A nanobody against an FtsK gamma domain

The surface we are covering is helical, and it mixes two kinds of chemistry: exposed aromatic rings and small hydrophobic side chains lie among lysine, arginine and acidic residues. It belongs to an FtsK gamma domain-containing protein from Enterobacterales, and our binder is a nanobody of 124 residues. Every structure here, and every gain or loss in binding, comes from computation and not from experiment.

The target sequence is: MSEESHKILSLKMDEELYEKTIKFIDQKGLKNLNIKKVQFQFRTGYFRAARVVERIRLEKGVTGTKINKD

The starting nanobody is: QVQLQESGGGLVQAGGSLRLSCATSTHIGSFRLMAWFRQAPGKEREFVAVLDVRHGPTDYANSVKNRFTISRDNAKNTVYLQMNSLKPEDTAVYYCAAVRVFSGGTLPEEYDNWGQGTQVTVSS

Structure prediction before any mutation:
Amino acid sequence: MSEESHKILSLKMDEELYEKTIKFIDQKGLKNLNIKKVQFQFRTGYFRAARVVERIRLEKGVTGTKINKD
Amino acid sequence: QVQLQESGGGLVQAGGSLRLSCATSTHIGSFRLMAWFRQAPGKEREFVAVLDVRHGPTDYANSVKNRFTISRDNAKNTVYLQMNSLKPEDTAVYYCAAVRVFSGGTLPEEYDNWGQGTQVTVSS
Repeated sequence: MSEESHKILSLKMDEELYEKTIKFIDQKGLKNLNIKKVQFQFRTGYFRAARVVERIRLEKGVTGTKINKD
Repeated sequence: QVQLQESGGGLVQAGGSLRLSCATSTHIGSFRLMAWFRQAPGKEREFVAVLDVRHGPTDYANSVKNRFTISRDNAKNTVYLQMNSLKPEDTAVYYCAAVRVFSGGTLPEEYDNWGQGTQVTVSS
């Protein structure tokens, strides 16, 4: 298994977790967007959960609250 | 301008230990991730270890797991890489890297602040 193949698989796992997490917070509310909750809910490692949660926070934070500021 | 300065590299025999330091010109807490990468001659820069500065967790490349430890000293604005049970294949230039925005952790292009590197040479 090549390093490129491991990278592609890892990216696919991140996208799958992202989609599951979006559905989870749609059902339970944005207050549940928490690294530890995602780890527990989907039995995933810290850094995969963190990549997903932080991506969603950025997407929703940029859209919802900060027009002119970062 | 943020600067990162590695130190602690050198020549060591196989089985030995070294501790690398990465001093920053700013508070470590201003970063989200700090990491170590290494580059052997003729190879691409590869991930070694990462620390989520905000929350504390760490991760490692499989090749160094259980032998290397990333840590920090907030008072000194310094991140460390403790390298134990060194092997000749650990020979490389070691780079410290940092980023303020979390986007991954294991790819060099995800980091926008880099040190100049410190040479580690492990002899047989």

Residues are numbered sequentially along each chain, with no antibody numbering scheme. At the start, the binder's CDR2 gathers around the target's Tyr46 and Phe47, and Arg32 in CDR1 forms a salt bridge with the target's Glu54. In CDR3, Phe102 lies against the target's Phe47, Ala50, Arg51 and Glu54, while Leu107 reaches its Lys7. We compare each mutant with the reference, meaning the best design so far.

We begin in CDR1 with R32I and L33T, and this mutant is predicted to bind more weakly. Isoleucine cannot replace arginine's salt bridge to the target's Glu54, whereas Leu33 only grazes the target's Phe47. The lost charge is a plausible cause, but the changes come together and the model cannot place the mutant reliably.

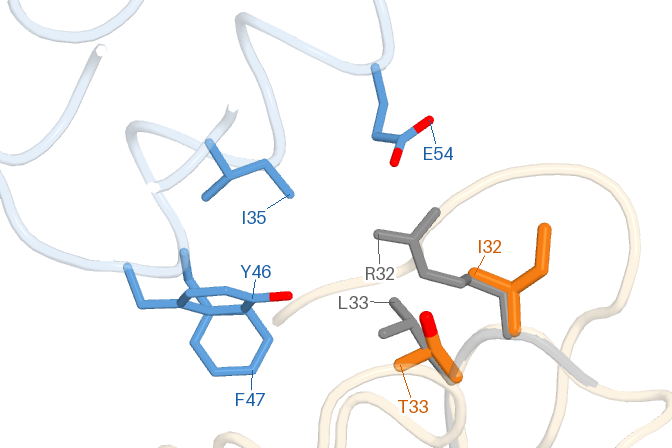
R32I and L33T on the reference pose near the target's Tyr46, Phe47 and Glu54, with old side chains gray, new ones orange and target residues blue. Only one of the repeated predictions is pictured each time, with dashes for its possible hydrogen bonds; a bond that most other predictions lack is treated as absent in the text.

In CDR2, D52Y with P57I comes out behind in the prediction. The binder's Asp52 hydrogen-bonds to the target's Tyr46 and lies against both that ring and Phe47, while Pro57 rests on Tyr46. No trustworthy pose emerges, perhaps because larger side chains disturb this close fit.

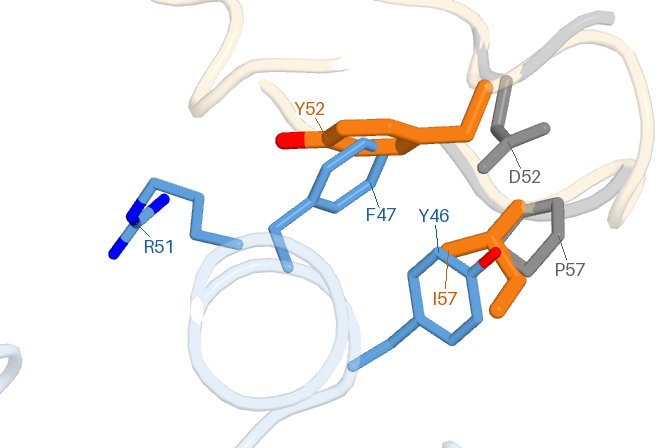
D52Y and P57I overlaid on the reference pose, by the target's Tyr46, Phe47 and Arg51.

With T58G and F102P, predicted affinity falls, and the binding mode is uncertain. The binder's Thr58 hardly meets the target, but Phe102 spans the target's surface from Phe47 to Glu54. Proline has far less reach and constrains the backbone, while glycine loosens it, so either could contribute.

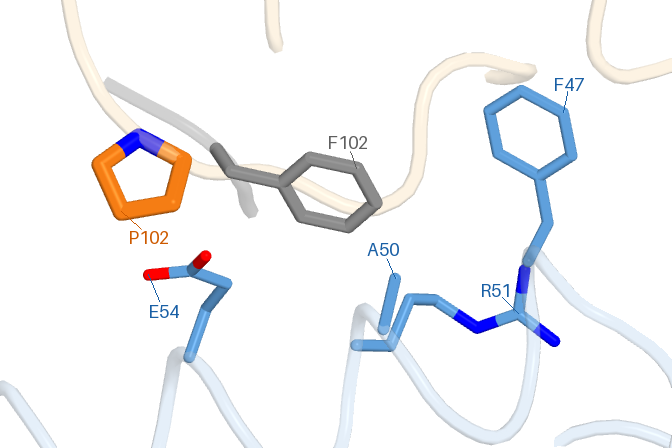
F102P placed on the reference pose, facing the target's Phe47, Ala50, Arg51 and Glu54.

The single change G104L is expected to give a weaker binder. Gly104, in CDR3, just brushes the target's Phe47 and Arg51. Leucine offers more surface, but the loop as it stands may not accommodate it, and we have no dependable pose to check.

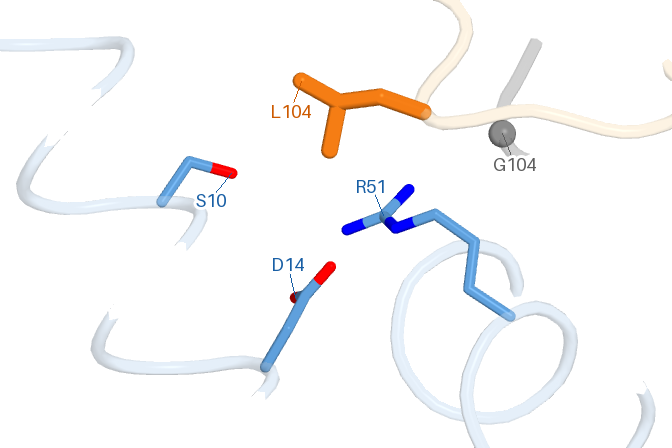
G104L beside the target's Ser10, Asp14 and Arg51.

F102W together with G104S comes out behind in the prediction. Tryptophan enlarges the ring that sits over the target's Ala50 and Arg51, and serine adds a polar group nearby. Crowding is possible, though the mutant's placement is too uncertain to show it.

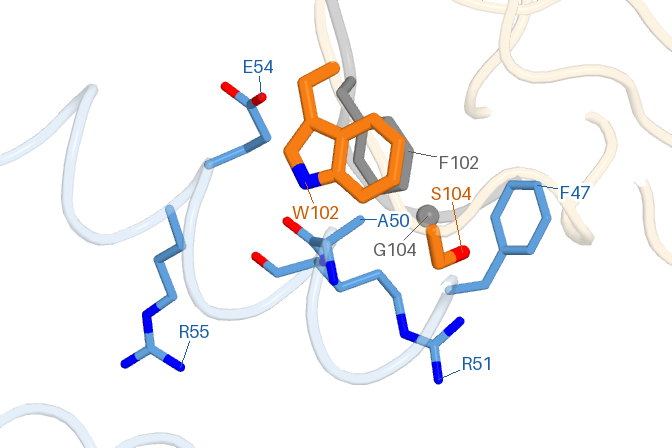
F102W and G104S on the reference pose, with the target's Phe47, Ala50, Arg51, Glu54 and Arg55.

Now take F102L with G104L, which is predicted to bind much more tightly. The binder's Leu102 gives up the target's Phe47 but keeps Ala50, Arg51 and Glu54. Leu104 now meets the target's Leu11 and Arg51; even a charged arginine has a hydrocarbon stem that leucine can lie against. Since G104L alone loses ground, the smaller residue at 102 probably lets the loop seat both leucines, although we have not seen F102L by itself. This pair becomes the reference.

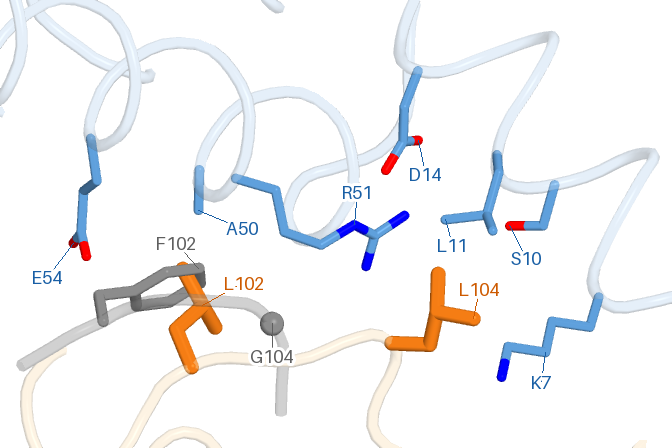
F102L and G104L among the target's Leu11, Ala50, Arg51 and Glu54.

From there, R32Y and L102V make predicted affinity fall sharply, leaving no reliable pose. Tyrosine removes the charge paired with the target's Glu54, and valine is probably too short to cover Ala50, Arg51 and Glu54 as leucine does. We cannot divide the blame.

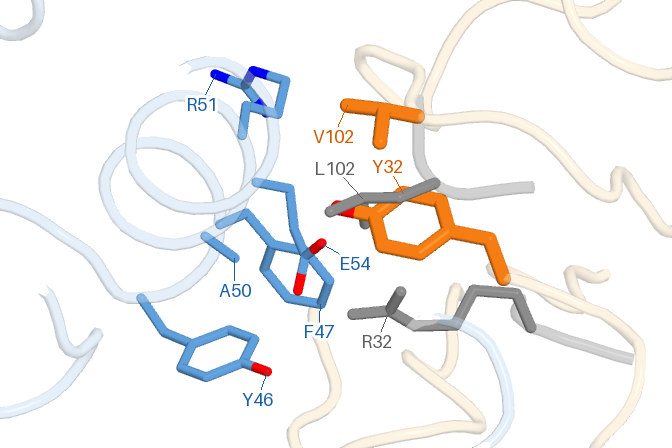
R32Y and L102V near the target's Tyr46, Phe47, Ala50, Arg51 and Glu54.

D59Y, in CDR2, is expected to be a weaker binder. Both aspartate and tyrosine lie against the target's Phe47, so the added ring finds no new partner. The contacts do not explain the loss.

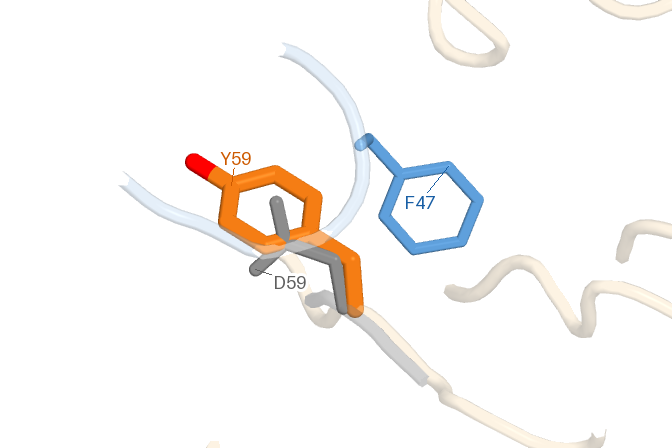
D59Y next to the target's Phe47.

Farther along CDR3, L107I with E109S comes out ahead in the prediction. In the reference, Leu107 touches the target's Glu3 and Lys7, whereas Ile107 touches only Glu3. Position 109 trades a faint contact with the target's Lys7 for an equally faint one with Glu3. The contacts show no obvious gain, though removing a negative charge near Glu3 may ease repulsion. Both changes are carried forward.

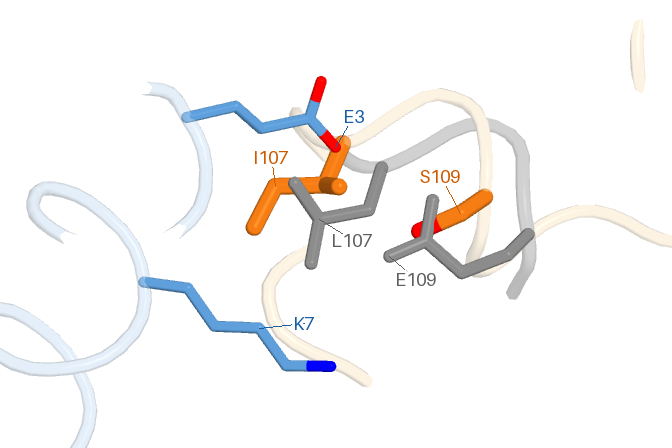
L107I and E109S alongside the target's Glu3 and Lys7.

Back in CDR2, D52Y with P57L is predicted to bind far more weakly. Once more we replace the aspartate that hydrogen-bonds to the target's Tyr46 and the proline resting on that ring, and once more the pose is uncertain. This corner seems to prefer its compact residues, but neither change is isolated.

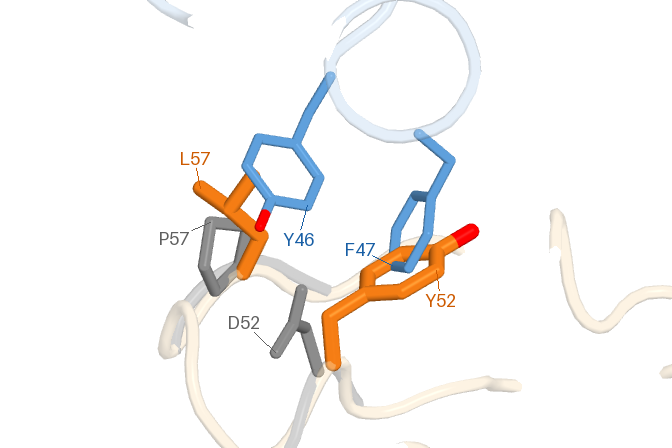
D52Y and P57L superimposed on the reference pose at the target's Tyr46 and Phe47.

With G105T alone, predicted affinity rises. The binder's Gly105 has no lasting contact, but threonine settles against the target's Phe47. Farther along the loop, Ile107 gains the target's His6, Pro108 gains Glu3, and Ser109 makes a backbone hydrogen bond to Glu3. A branched residue in place of flexible glycine may steady the whole stretch. This mutant is our new reference.

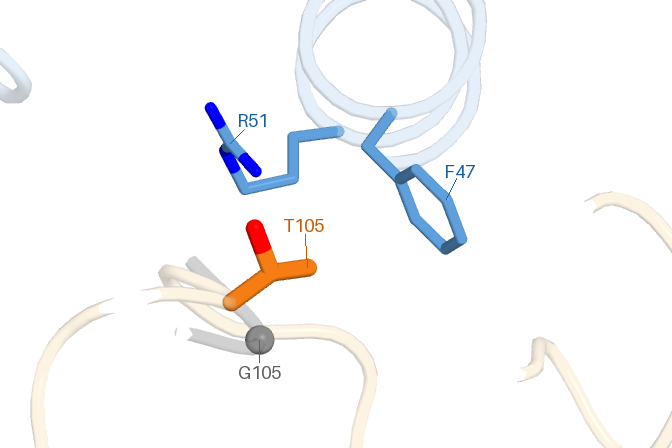
G105T by the target's Phe47 and Arg51.

L102K with E110Y comes out far behind in the prediction, with no convincing placement. Lysine puts a positive charge where leucine lies against the target's Ala50 and Arg51, and tyrosine removes the salt bridge from the binder's Glu110 to the target's Lys7. Either could be costly.

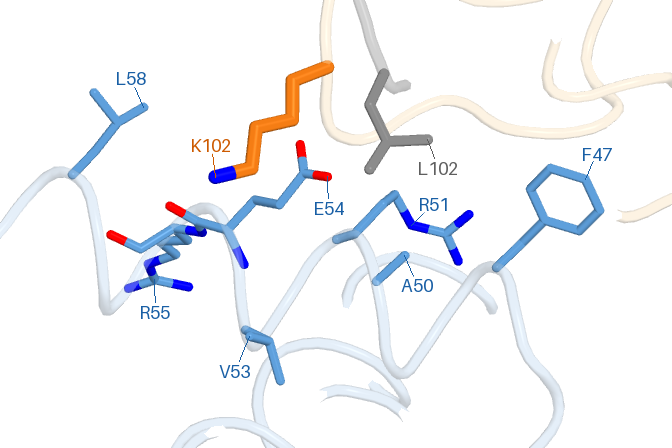
L102K on the reference pose, near the target's Ala50, Arg51, Glu54 and Arg55.

L104F with P108I leaves predicted affinity about level. Phenylalanine covers the same target residues as Leu104, namely Lys7, Ser10, Leu11 and Arg51. Ile108 makes a backbone hydrogen bond to the target's Glu3 where proline simply rested against it, while Leu102 loses the target's Glu54. These shifts may offset one another, and we keep the reference.

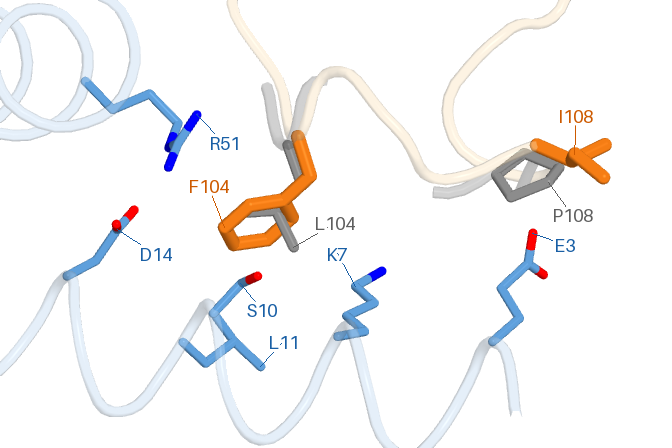
L104F and P108I with the target's Glu3, Lys7, Ser10, Leu11 and Arg51.

V50R, in CDR2, is expected to be a much weaker binder. Arginine still touches the target's Phe47, as valine does, but the nanobody shifts. Its Leu102 loses the target's Glu54, Leu104 loses Arg51, and Thr105 loses Phe47. A long, charged side chain apparently cannot fit here without displacing CDR3.

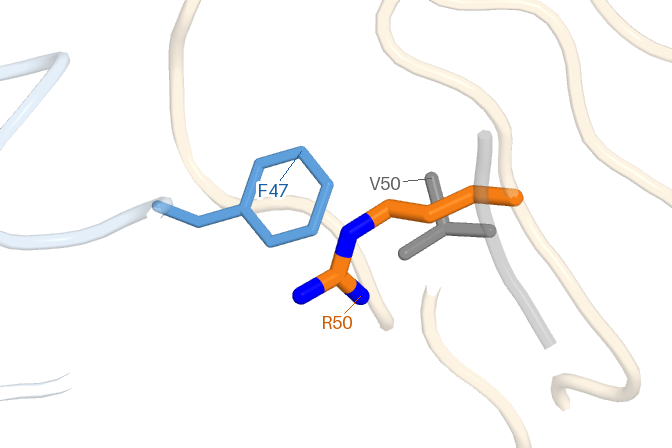
V50R against the target's Phe47.

For L102F with L104Y, predicted affinity falls steeply. Phe102 holds no steady contact, and Tyr104 moves off the target's Lys7, Ser10 and Leu11 to lie on Phe47, Ala50 and Arg51, with a backbone hydrogen bond to Arg51. The binder's Ser103 loses its own backbone bond to that arginine, and Ile107 leaves the target's His6. It looks as though the rings compete for the same patch.

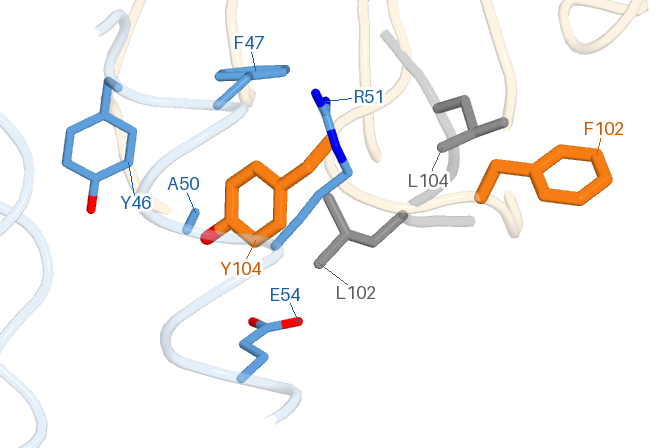
L102F and L104Y by the target's Phe47, Ala50 and Arg51, with the old binder laid onto the new pose.

L33F with V50A is predicted to bind much more weakly. Phe33 contacts the target's Phe47 just as Leu33 now does, but the binder's Ala50 scarcely reaches that ring, and Leu102 loses the target's Ala50. Extra bulk at 33 does not seem to make up for less at 50.

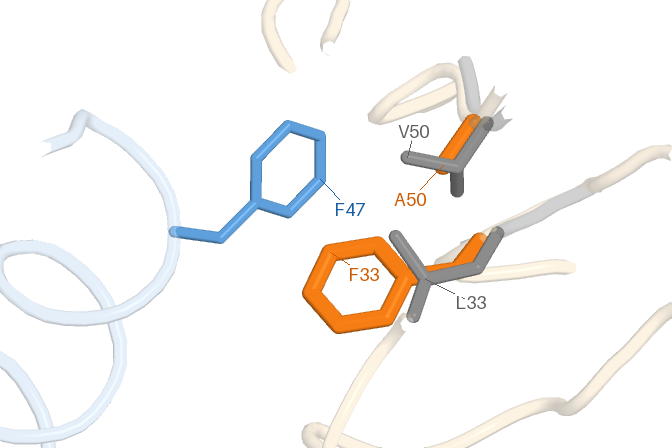
L33F and V50A around the target's Phe47.

V50F with T58P comes out well behind in the prediction, and its pose is unresolved. Phenylalanine may overfill valine's space against the target's Phe47. Thr58 only skims that ring, but proline there could distort the binder's backbone.

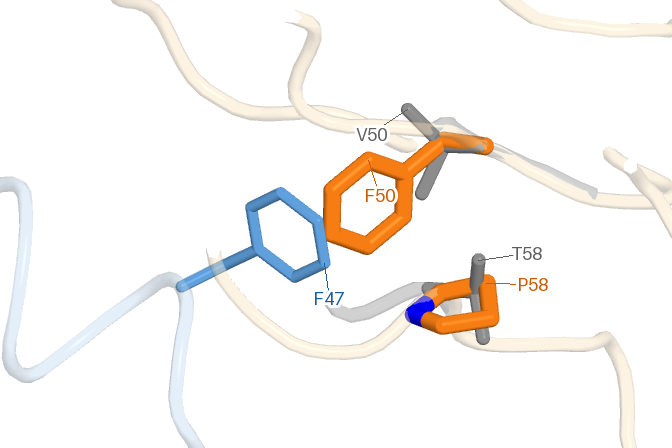
V50F and T58P set on the reference pose beside the target's Phe47.

L102W with S103Q is expected to be a far weaker binder. Tryptophan adds the target's Tyr46 and Phe47 to its contacts and keeps Ala50 and Glu54, but it leaves Arg51. Gln103 only grazes that arginine, without serine's backbone hydrogen bond. Touching more residues apparently does not repay a looser hold on Arg51.

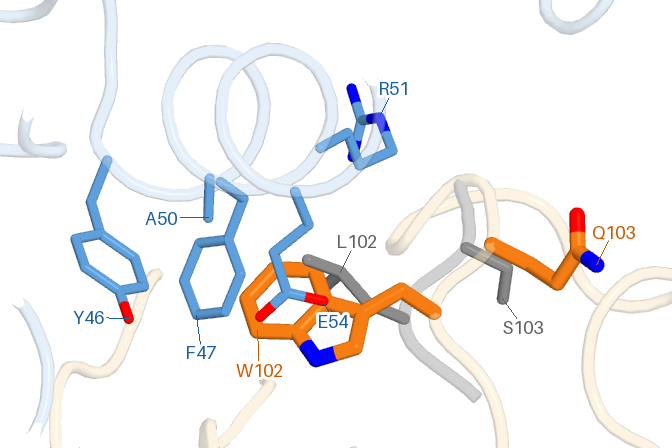
L102W and S103Q with the target's Tyr46, Phe47, Ala50, Arg51 and Glu54.

With L104D and P108Y, predicted affinity falls a long way and no firm pose remains. Aspartate might seem a partner for the target's Lys7 or Arg51, but it removes the hydrophobic cover over Leu11 and brings negative charge near Asp14. Tyrosine also replaces the proline resting on the target's Glu3, so the cause is unsettled.

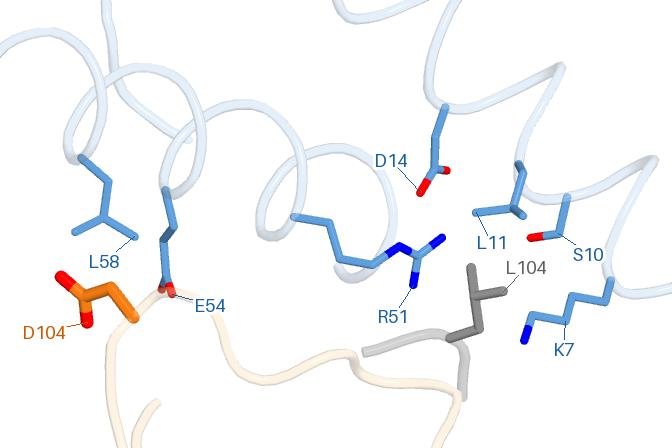
L104D on the reference pose, among the target's Lys7, Ser10, Leu11, Asp14 and Arg51.

The best design overall carries F102L, G104L, G105T, L107I and E109S, all in CDR3. It is predicted to bind much more tightly than the starting nanobody, and its interface is modelled with confidence.

Its sequence is: QVQLQESGGGLVQAGGSLRLSCATSTHIGSFRLMAWFRQAPGKEREFVAVLDVRHGPTDYANSVKNRFTISRDNAKNTVYLQMNSLKPEDTAVYYCAAVRVLSLTTIPSEYDNWGQGTQVTVSS

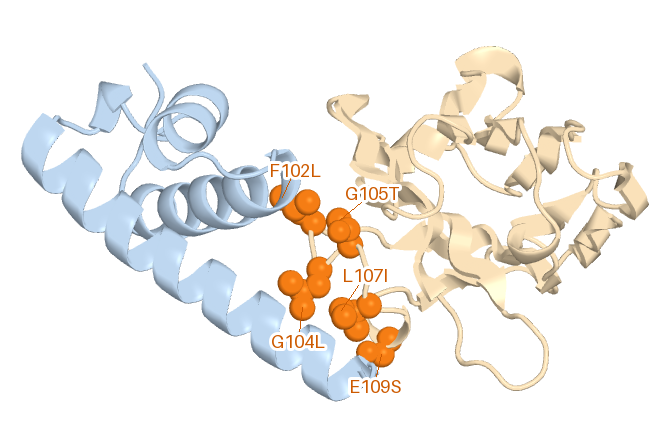
The final complex, with the target pale blue, the binder pale orange and the side chains that differ from the start as orange spheres.

So what does this target want? The predictions favor a medium-sized hydrophobic residue at binder position 102, with leucine over the target's Ala50, Arg51 and Glu54. They pair it with leucine at 104, or possibly phenylalanine, bridging from the target's Leu11 to Arg51. Between them, Ser103 keeps a backbone hydrogen bond to that arginine. Thr105 adds a compact contact with the target's Phe47, and Ile107, Pro108 and a neutral Ser109 lie along its Glu3.

Around the target's Tyr46 and Phe47, the predictions favor keeping the binder's Leu33, Val50, Asp52, His55, Pro57 and Asp59, with Asp52 and His55 hydrogen-bonding to the tyrosine. They also favor keeping the salt bridges from the binder's Arg32 and Glu110 to the target's Glu54 and Lys7, although neither is tested alone. They argue against large rings at binder position 102, charges at 50, 102 or 104, and added bulk in CDR2, with the caution that much of this evidence comes from paired changes.